Target, a bacterial pseudouridine synthase (possibly a single domain of it): MGYFQEKNKVRLNKWIASQGICSRREADRLIEAGKVTVNGEAVTSLGTKINPYKDKVGYTFDPESFRSAKTTVVLNKPDGFVVTASEEEGANIYSLTAGLPDDCRPVGRLDKDSSGIIILTNDTSLPAKIIGEGTHCEKEYFVKTTLTISDPALDKLRHGVKILDDTTLPARIRRESADSFYITLVEGKNRQIRRMCRKVGASVETLIRVRIGNVRIGNLQSGQWRQLTPEELSYFDGL

Starting binder, a nanobody of 113 residues: DVQLQASGGGSVQAGGSLRLSCVASQNISSIEVLGWYRQVPGSQRERVALIFKKTKIYAGSVEGRFTISRDNAKNSIYLQMNNLKPEDSAVYYCRADDKKPYWGQGTQVTVSS

Backbone model:
Amino acid sequence: MGYFQEKNKVRLNKWIASQGICSRREADRLIEAGKVTVNGEAVTSLGTKINPYKDKVGYTFDPESFRSAKTTVVLNKPDGFVVTASEEEGANIYSLTAGLPDDCRPVGRLDKDSSGIIILTNDTSLPAKIIGEGTHCEKEYFVKTTLTISDPALDKLRHGVKILDDTTLPARIRRESADSFYITLVEGKNRQIRRMCRKVGASVETLIRVRIGNVRIGNLQSGQWRQLTPEELSYFDGL
Amino acid sequence: DVQLQASGGGSVQAGGSLRLSCVASQNISSIEVLGWYRQVPGSQRERVALIFKKTKIYAGSVEGRFTISRDNAKNSIYLQMNNLKPEDSAVYYCRADDKKPYWGQGTQVTVSS
């Protein structure tokens, strides 16, 4: 018993988050509010550790109801709309997503002059899984250039090019036509694809994000949004 | 500072048509985003149709039945609603997004089966 006690202990907020109920930060708020019990006793001390093999964590609320209150959607953002926290900018994504809960926020960004899918959620556990450092969540883009792009130029993009102060990671590229291709990235430097194309002498005409992990644009029309499917949500739980 | 006055609501049987109008107090030619939204009591307001530049965006439930348009000379926004269904019953609000959102007062649409 004693020799495994410290080795098997986990921060209570981390354990709650691992159960898919909420984020670690949200778990701390629930703990502080006295809504979490350990072995039948309310625990309010932040930083409490538990042994998940021996301790019994309980709640004064129904965790299934708490989870079912979360909303996660994917929006096909039109070109010209900004991703912003403020509704005070002219054409912004909140014009398109009226009817969602007020605490639904975009996960990551998409340039004003880019289009395609962006996820919005009030589930505070999802952003780190999608855009967090080291997650390696794939994002796939359709790129149309203003002029023909050569095969040697695409090969340079595949191997990486120096932009800003860094060399881009190897990228998977599939040519679609003389002036278009799909590119898959696991990183998101500022205006990365546009900067990469400039480095190989190409200029981007159209840039559309068509996939985030297993969430695909599919037949989702410009300016429309839909809820993520249970399968799509499960994918991010596995990351 | 944009005042919006919505009108044209009313009662109609299913399958019928209505045309909503929204008159702005100012020139709308420079306004980038114009739209129609609707709200059923107890529900959140939802986007029905929106104009951004030359692009028109519709809710899936109304696509093919509703048409949004603008007339800059009359400072007006319209929503032509065809083949109306009971589930289209709501208060309809026009909206103009300039530097911030501006809303009309709403007009009631009631579709009876």

The site on the target is made mostly of loops, including P78 to F81, the stretch around E88 to A91, and A98 to D102. Helical S95 and L96 also belong to it, as does Q221 to W225, which runs from a loop into a strand. The nanobody meets this surface with framework residues as well as its CDRs. Numbering is sequential along each chain and follows no antibody scheme.

All structures and binding effects here come from computation, not measurement. Each variant is built on and compared with the template, meaning the best design so far.

The first mutation is A59->G in CDR2, where the alanine only grazes target Q224. This variant is predicted to be a stronger binder than the template. G59 has no lasting contact with the target, so contacts do not explain the gain. Glycine's flexibility may help neighbouring binder Y58, whose backbone hydrogen-bonds to target Q224. G59 is carried forward.

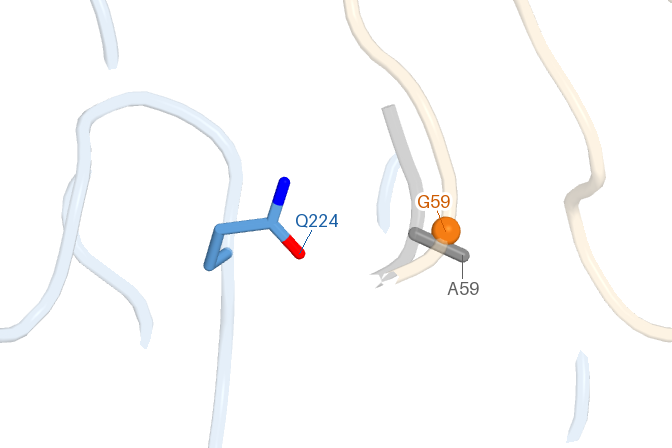
A59->G near target Q224, with the old side chain in gray, the new one in orange and target residues in blue. Here and below, any dashes link polar atoms that lie close in one sampled model; the discussion ignores those that don't recur across predictions.

I57->L changes a CDR2 residue that rests against target G223. In silico, the variant's affinity declines relative to the template. L57 brushes target P78, L96, S222 and G223 without settling against any of them. Leucine is the same size as isoleucine but branches farther from the backbone, which seems to loosen the fit in this background. The template keeps I57.

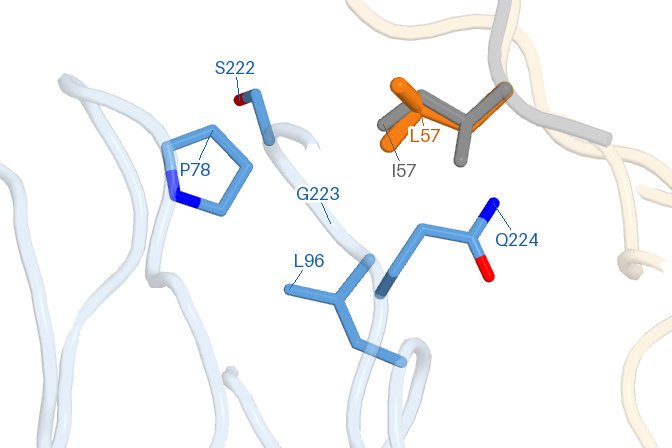
I57->L with target P78, L96, S222, G223 and Q224.

F52->W replaces the CDR2 phenylalanine that lies against target G80, F81 and A91. Introducing it lowers the binder's predicted affinity. W52 touches the same residues, while elsewhere binder D97 gains a hydrogen bond to target S95 and binder R95 loses its packing against that serine. The larger indole ring finds no new partner and may nudge the surrounding interface out of place. F52 stays.

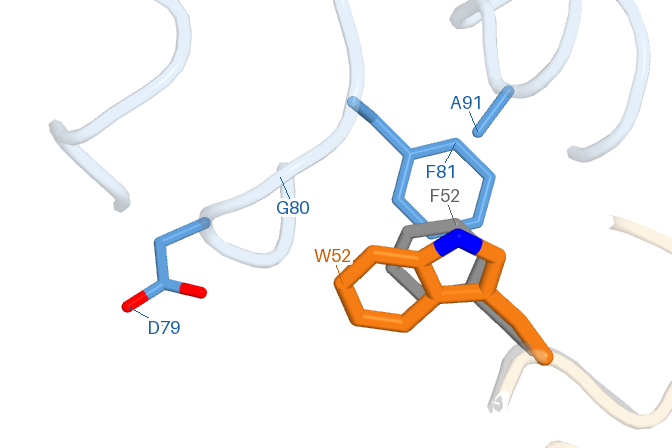
F52->W with target D79, G80, F81 and A91, the old binder laid onto the new pose.

F52->Y adds a hydroxyl to that same ring over target G80, F81 and A91. Incorporating it is expected to reduce affinity sharply. The variant cannot be placed on the target with confidence, so there are no new contacts to read. One possibility is that this snug, largely nonpolar spot offers the hydroxyl neither room nor a hydrogen-bond partner. The mutation is dropped.

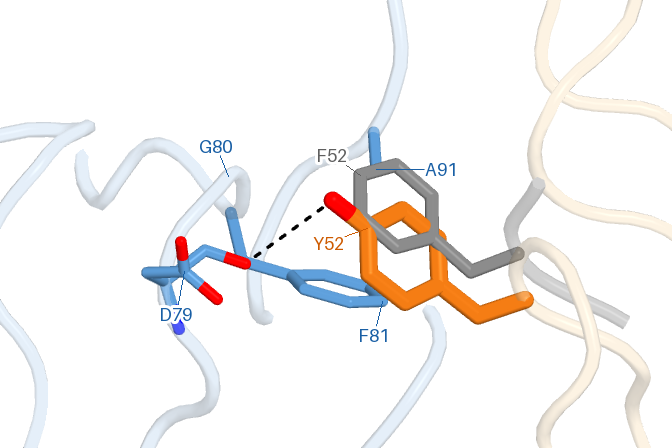
F52->Y with target D79, G80, F81 and A91.

P101->W is in CDR3, where the binder's proline makes only glancing contact with target E87. Binding to the target rises, per model. W101 lies against target E88, E89, Y94 and S95, forms a backbone-to-backbone hydrogen bond with E88, and hydrogen-bonds to the backbone of G90. Elsewhere, binder R47 now packs against target L96, and binder I57 against target F81 and L96.

Tryptophan brings a broad surface, along with backbone and ring NH donors that proline lacks. These probably suit a target loop with exposed carbonyls. W101 joins G59 in the template.

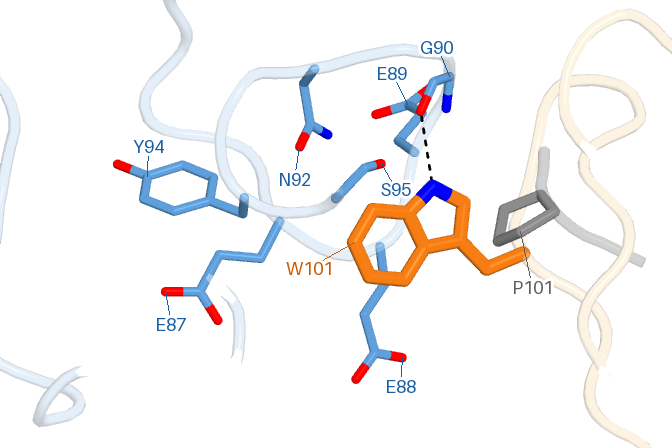
P101->W with target E87, E88, E89, G90, Y94 and S95.

V33->L lengthens a CDR1 side chain that sits against target A91. The variant is modelled as a stronger binder than the template. L33 has the same partner, so the contacts give no direct explanation. The extra carbon may fill the space beside the small alanine more completely while keeping it nonpolar. The template now carries L33, G59 and W101.

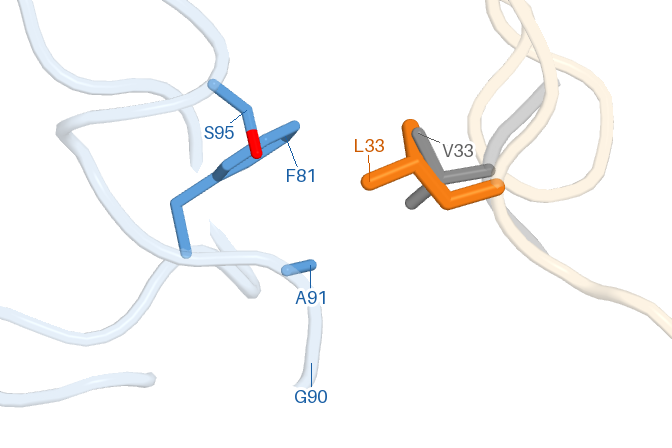
V33->L with target F81, G90, A91 and S95.

F52->I puts a branched aliphatic side chain in place of the ring that covers target G80, F81 and A91. In silico, affinity falls far below that of the template. No reliable bound arrangement emerges. Taken with the tryptophan and tyrosine variants, this suggests that neither hydrophobicity nor aromaticity is enough, and that the patch favors the size and flat, nonpolar shape of a phenyl ring. F52 is retained.

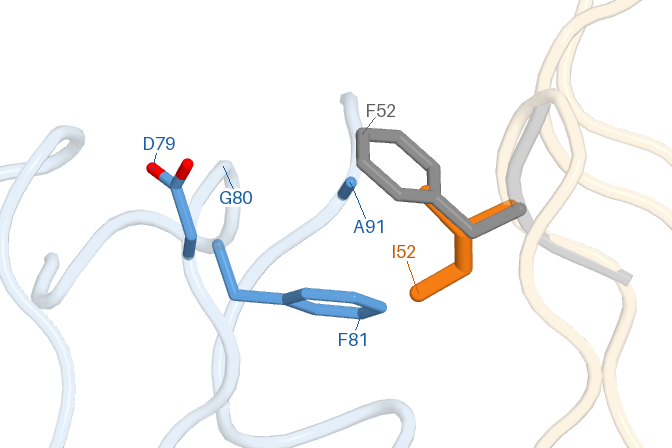
F52->I with target D79, G80, F81 and A91, the variant laid onto the earlier design's pose.

L50->F enlarges a CDR2 residue that leans on target S95. Introducing it greatly lowers predicted affinity. F50 still touches S95, but the binder shifts on the target. Binder Y37 loses its hydrogen bond to the backbone of target S95 and its packing against A98, and binder R45 loses its backbone hydrogen bond with target G99.

In the shifted position, binder L33 reaches target S95, while binder R47 forms a salt bridge with target E87 and lies against Y94. These additions evidently fail to compensate. The ring is probably too bulky to sit over the helix without displacing the framework. The template keeps L50.

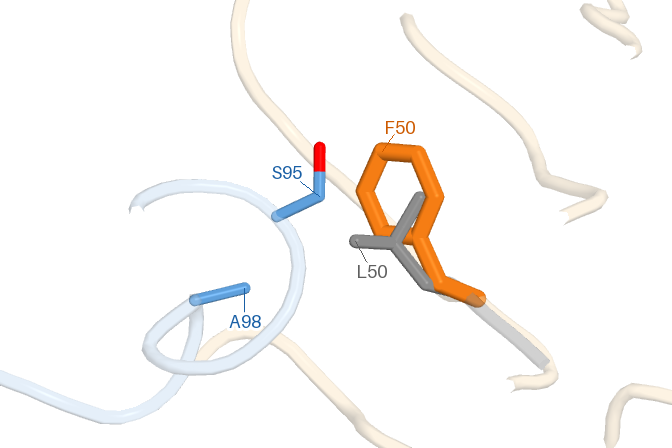
L50->F with target S95 and A98, the old binder laid onto the new pose.

L50->F and D97->E are made together. In the template, L50 rests on target S95, while D97 in CDR3 touches target G90 and hydrogen-bonds to the backbone of G90 and A91. Incorporating the pair is expected to reduce affinity severely, and the variant has no trustworthy docked structure. The longer glutamate might overshoot the backbone groups that aspartate reaches. However, F50 alone already brings a large predicted loss, so the effect of E97 cannot be separated out. Neither mutation is kept.

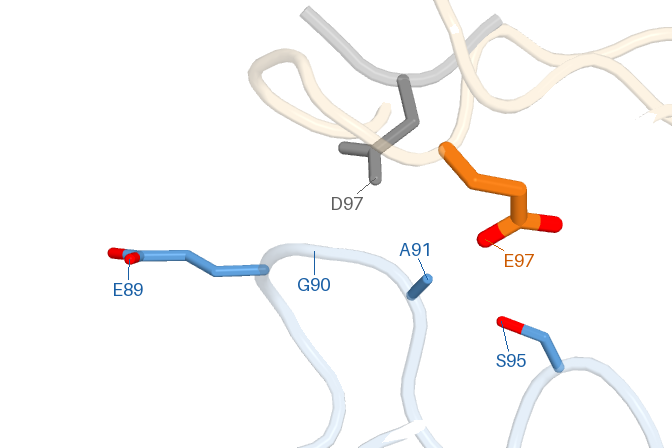
D97->E with target E89, G90, A91 and S95, the variant laid onto the earlier design's pose.

L50->I is paired with K100->R. The leucine contacts target S95, and the CDR3 lysine just skims target E88. Binding holds about steady, per model. I50 packs against target F81 instead of S95, R100 still only skims E88, and binder E63 loses its hydrogen bond to target Q224. Position 50 appears to tolerate another aliphatic residue of the same size, although offsetting effects of the two mutations cannot be excluded. The template is unchanged.

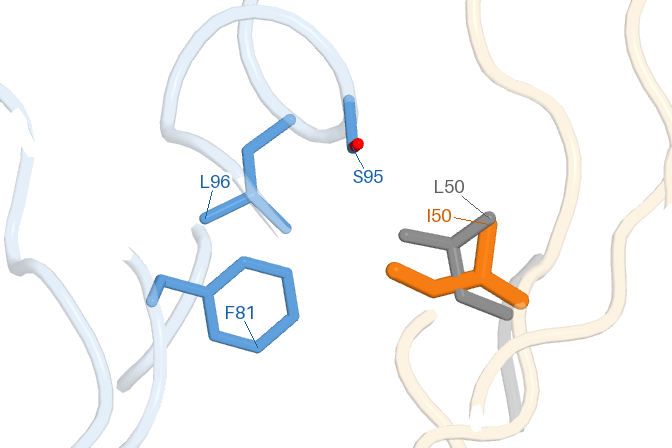
L50->I with target F81, S95 and L96.

L33->H swaps the leucine against target A91 for an imidazole ring. The variant is predicted to be a far weaker binder than the template. Its position on the target is too uncertain to assign contacts. Histidine is rigid and polar, and an alanine methyl cannot satisfy its nitrogens, which may be why it fares worse than leucine here. L33 remains.

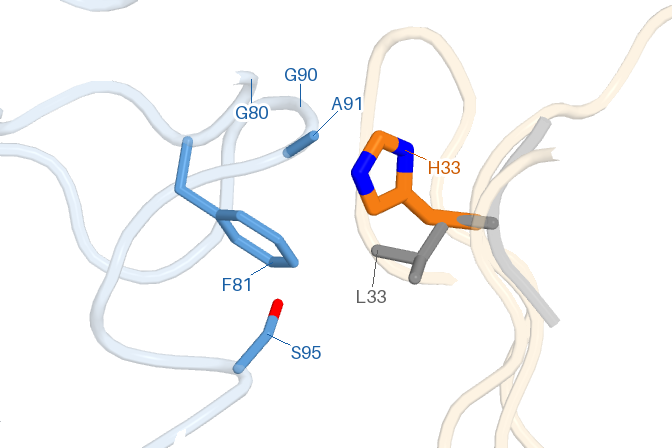
L33->H with target G80, F81, G90, A91 and S95.

K99->R alters a CDR3 lysine in marginal contact with target E89. In silico, the variant's affinity is on par with the template. R99 only brushes target E89 and G90, and forms no salt bridge. Exchanging one long, positive side chain for another probably matters little at the rim of the interface. The template keeps K99.

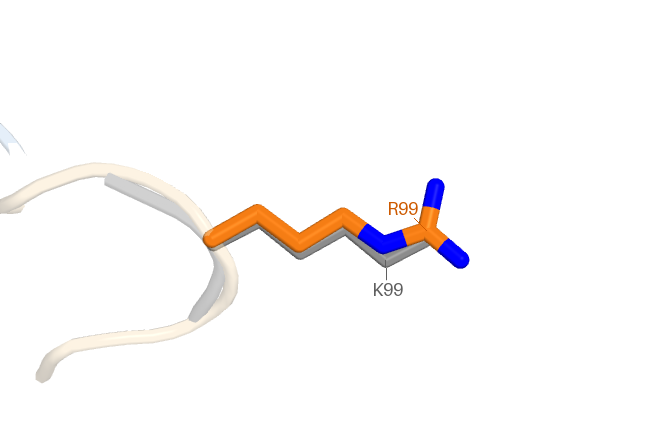
K99->R, with no target residue close enough to be drawn.

I57->L is now combined with W101->P, which restores the starting proline. In the template, I57 packs against target F81, L96 and G223. W101 lies along target E87, E88, E89 and Y94, with hydrogen bonds to the backbone of E88 and G90. Introducing the pair raises the binder's predicted affinity. L57 now nestles against target P78, F81 and S222, binder P101 has no persistent contact, and binder D97 no longer packs against target G90.

The contacts alone do not account for this gain, and neither mutation can take the credit by itself. This variant differs from the earlier I57->L variant only in having L33 instead of V33. Leucine at 33 may therefore seat the binder in a way that lets L57 pack well. Both mutations are carried forward.

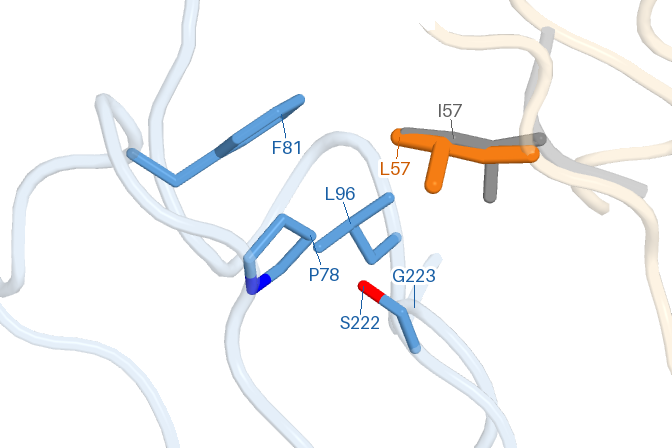
I57->L with target P78, F81, L96, S222 and G223.

L33->H is tried on this new template, where the leucine still sits against target A91. Incorporating it is expected to reduce affinity steeply, and again no dependable complex is obtained. The same result in two backgrounds supports the inference that a polar ring is poorly suited to this spot. The template keeps L33.

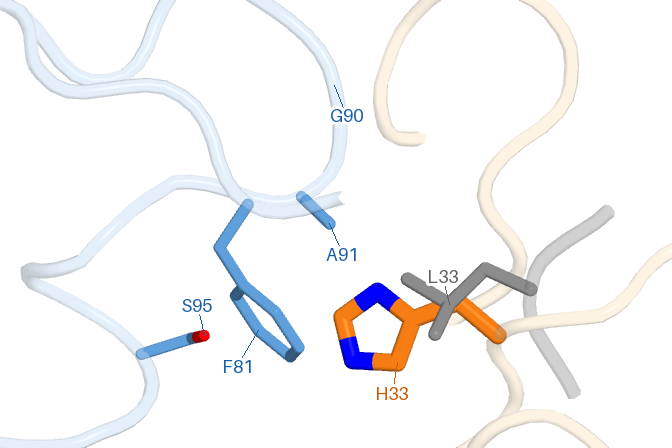
L33->H with target F81, G90, A91 and S95.

The best design overall carries V33->L, I57->L and A59->G. It is predicted to bind far better than the starting nanobody, and its interface is modelled with confidence.

Final binder: DVQLQASGGGSVQAGGSLRLSCVASQNISSIELLGWYRQVPGSQRERVALIFKKTKLYGGSVEGRFTISRDNAKNSIYLQMNNLKPEDSAVYYCRADDKKPYWGQGTQVTVSS

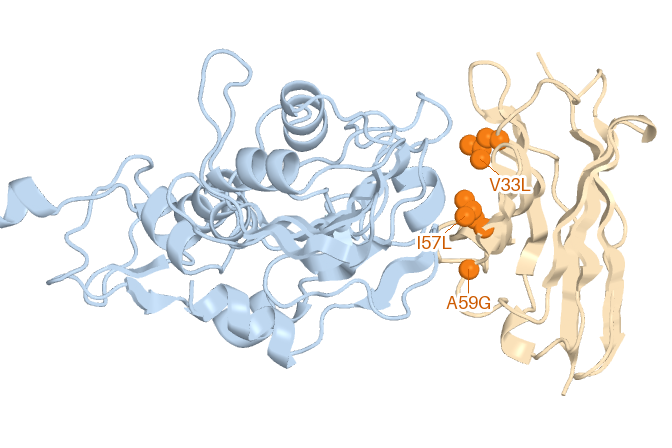
The whole final complex, with the target in pale blue, the binder in pale orange and the side chains that differ from the start as orange spheres.

For this target, the predictions favor closely fitted nonpolar side chains around its G80, F81, A91 and S95. On the binder, that means phenylalanine at 52, leucine at 33, and a leucine-sized aliphatic residue at 50. Leucine at 57 fits against target P78, F81 and S222 in the final combination, though its value depends on the background. Glycine is preferred to alanine at 59. Tryptophan at 101 helps in one background but is dispensable, and arginine offers no evident advantage over lysine at 99 or 100.

Polar contacts surround this core in the final model, although none is tested on its own. Binder Y37 and R95 hydrogen-bond to target S95, and binder R47 to the backbone of target L96 and G223. The Y58 backbone and E63 of the binder engage target Q224, and binder Q44 reaches target D102. The predictions argue for preserving the pose that allows these bonds, and for avoiding histidine at 33, phenylalanine at 50, and tryptophan, tyrosine or isoleucine at 52.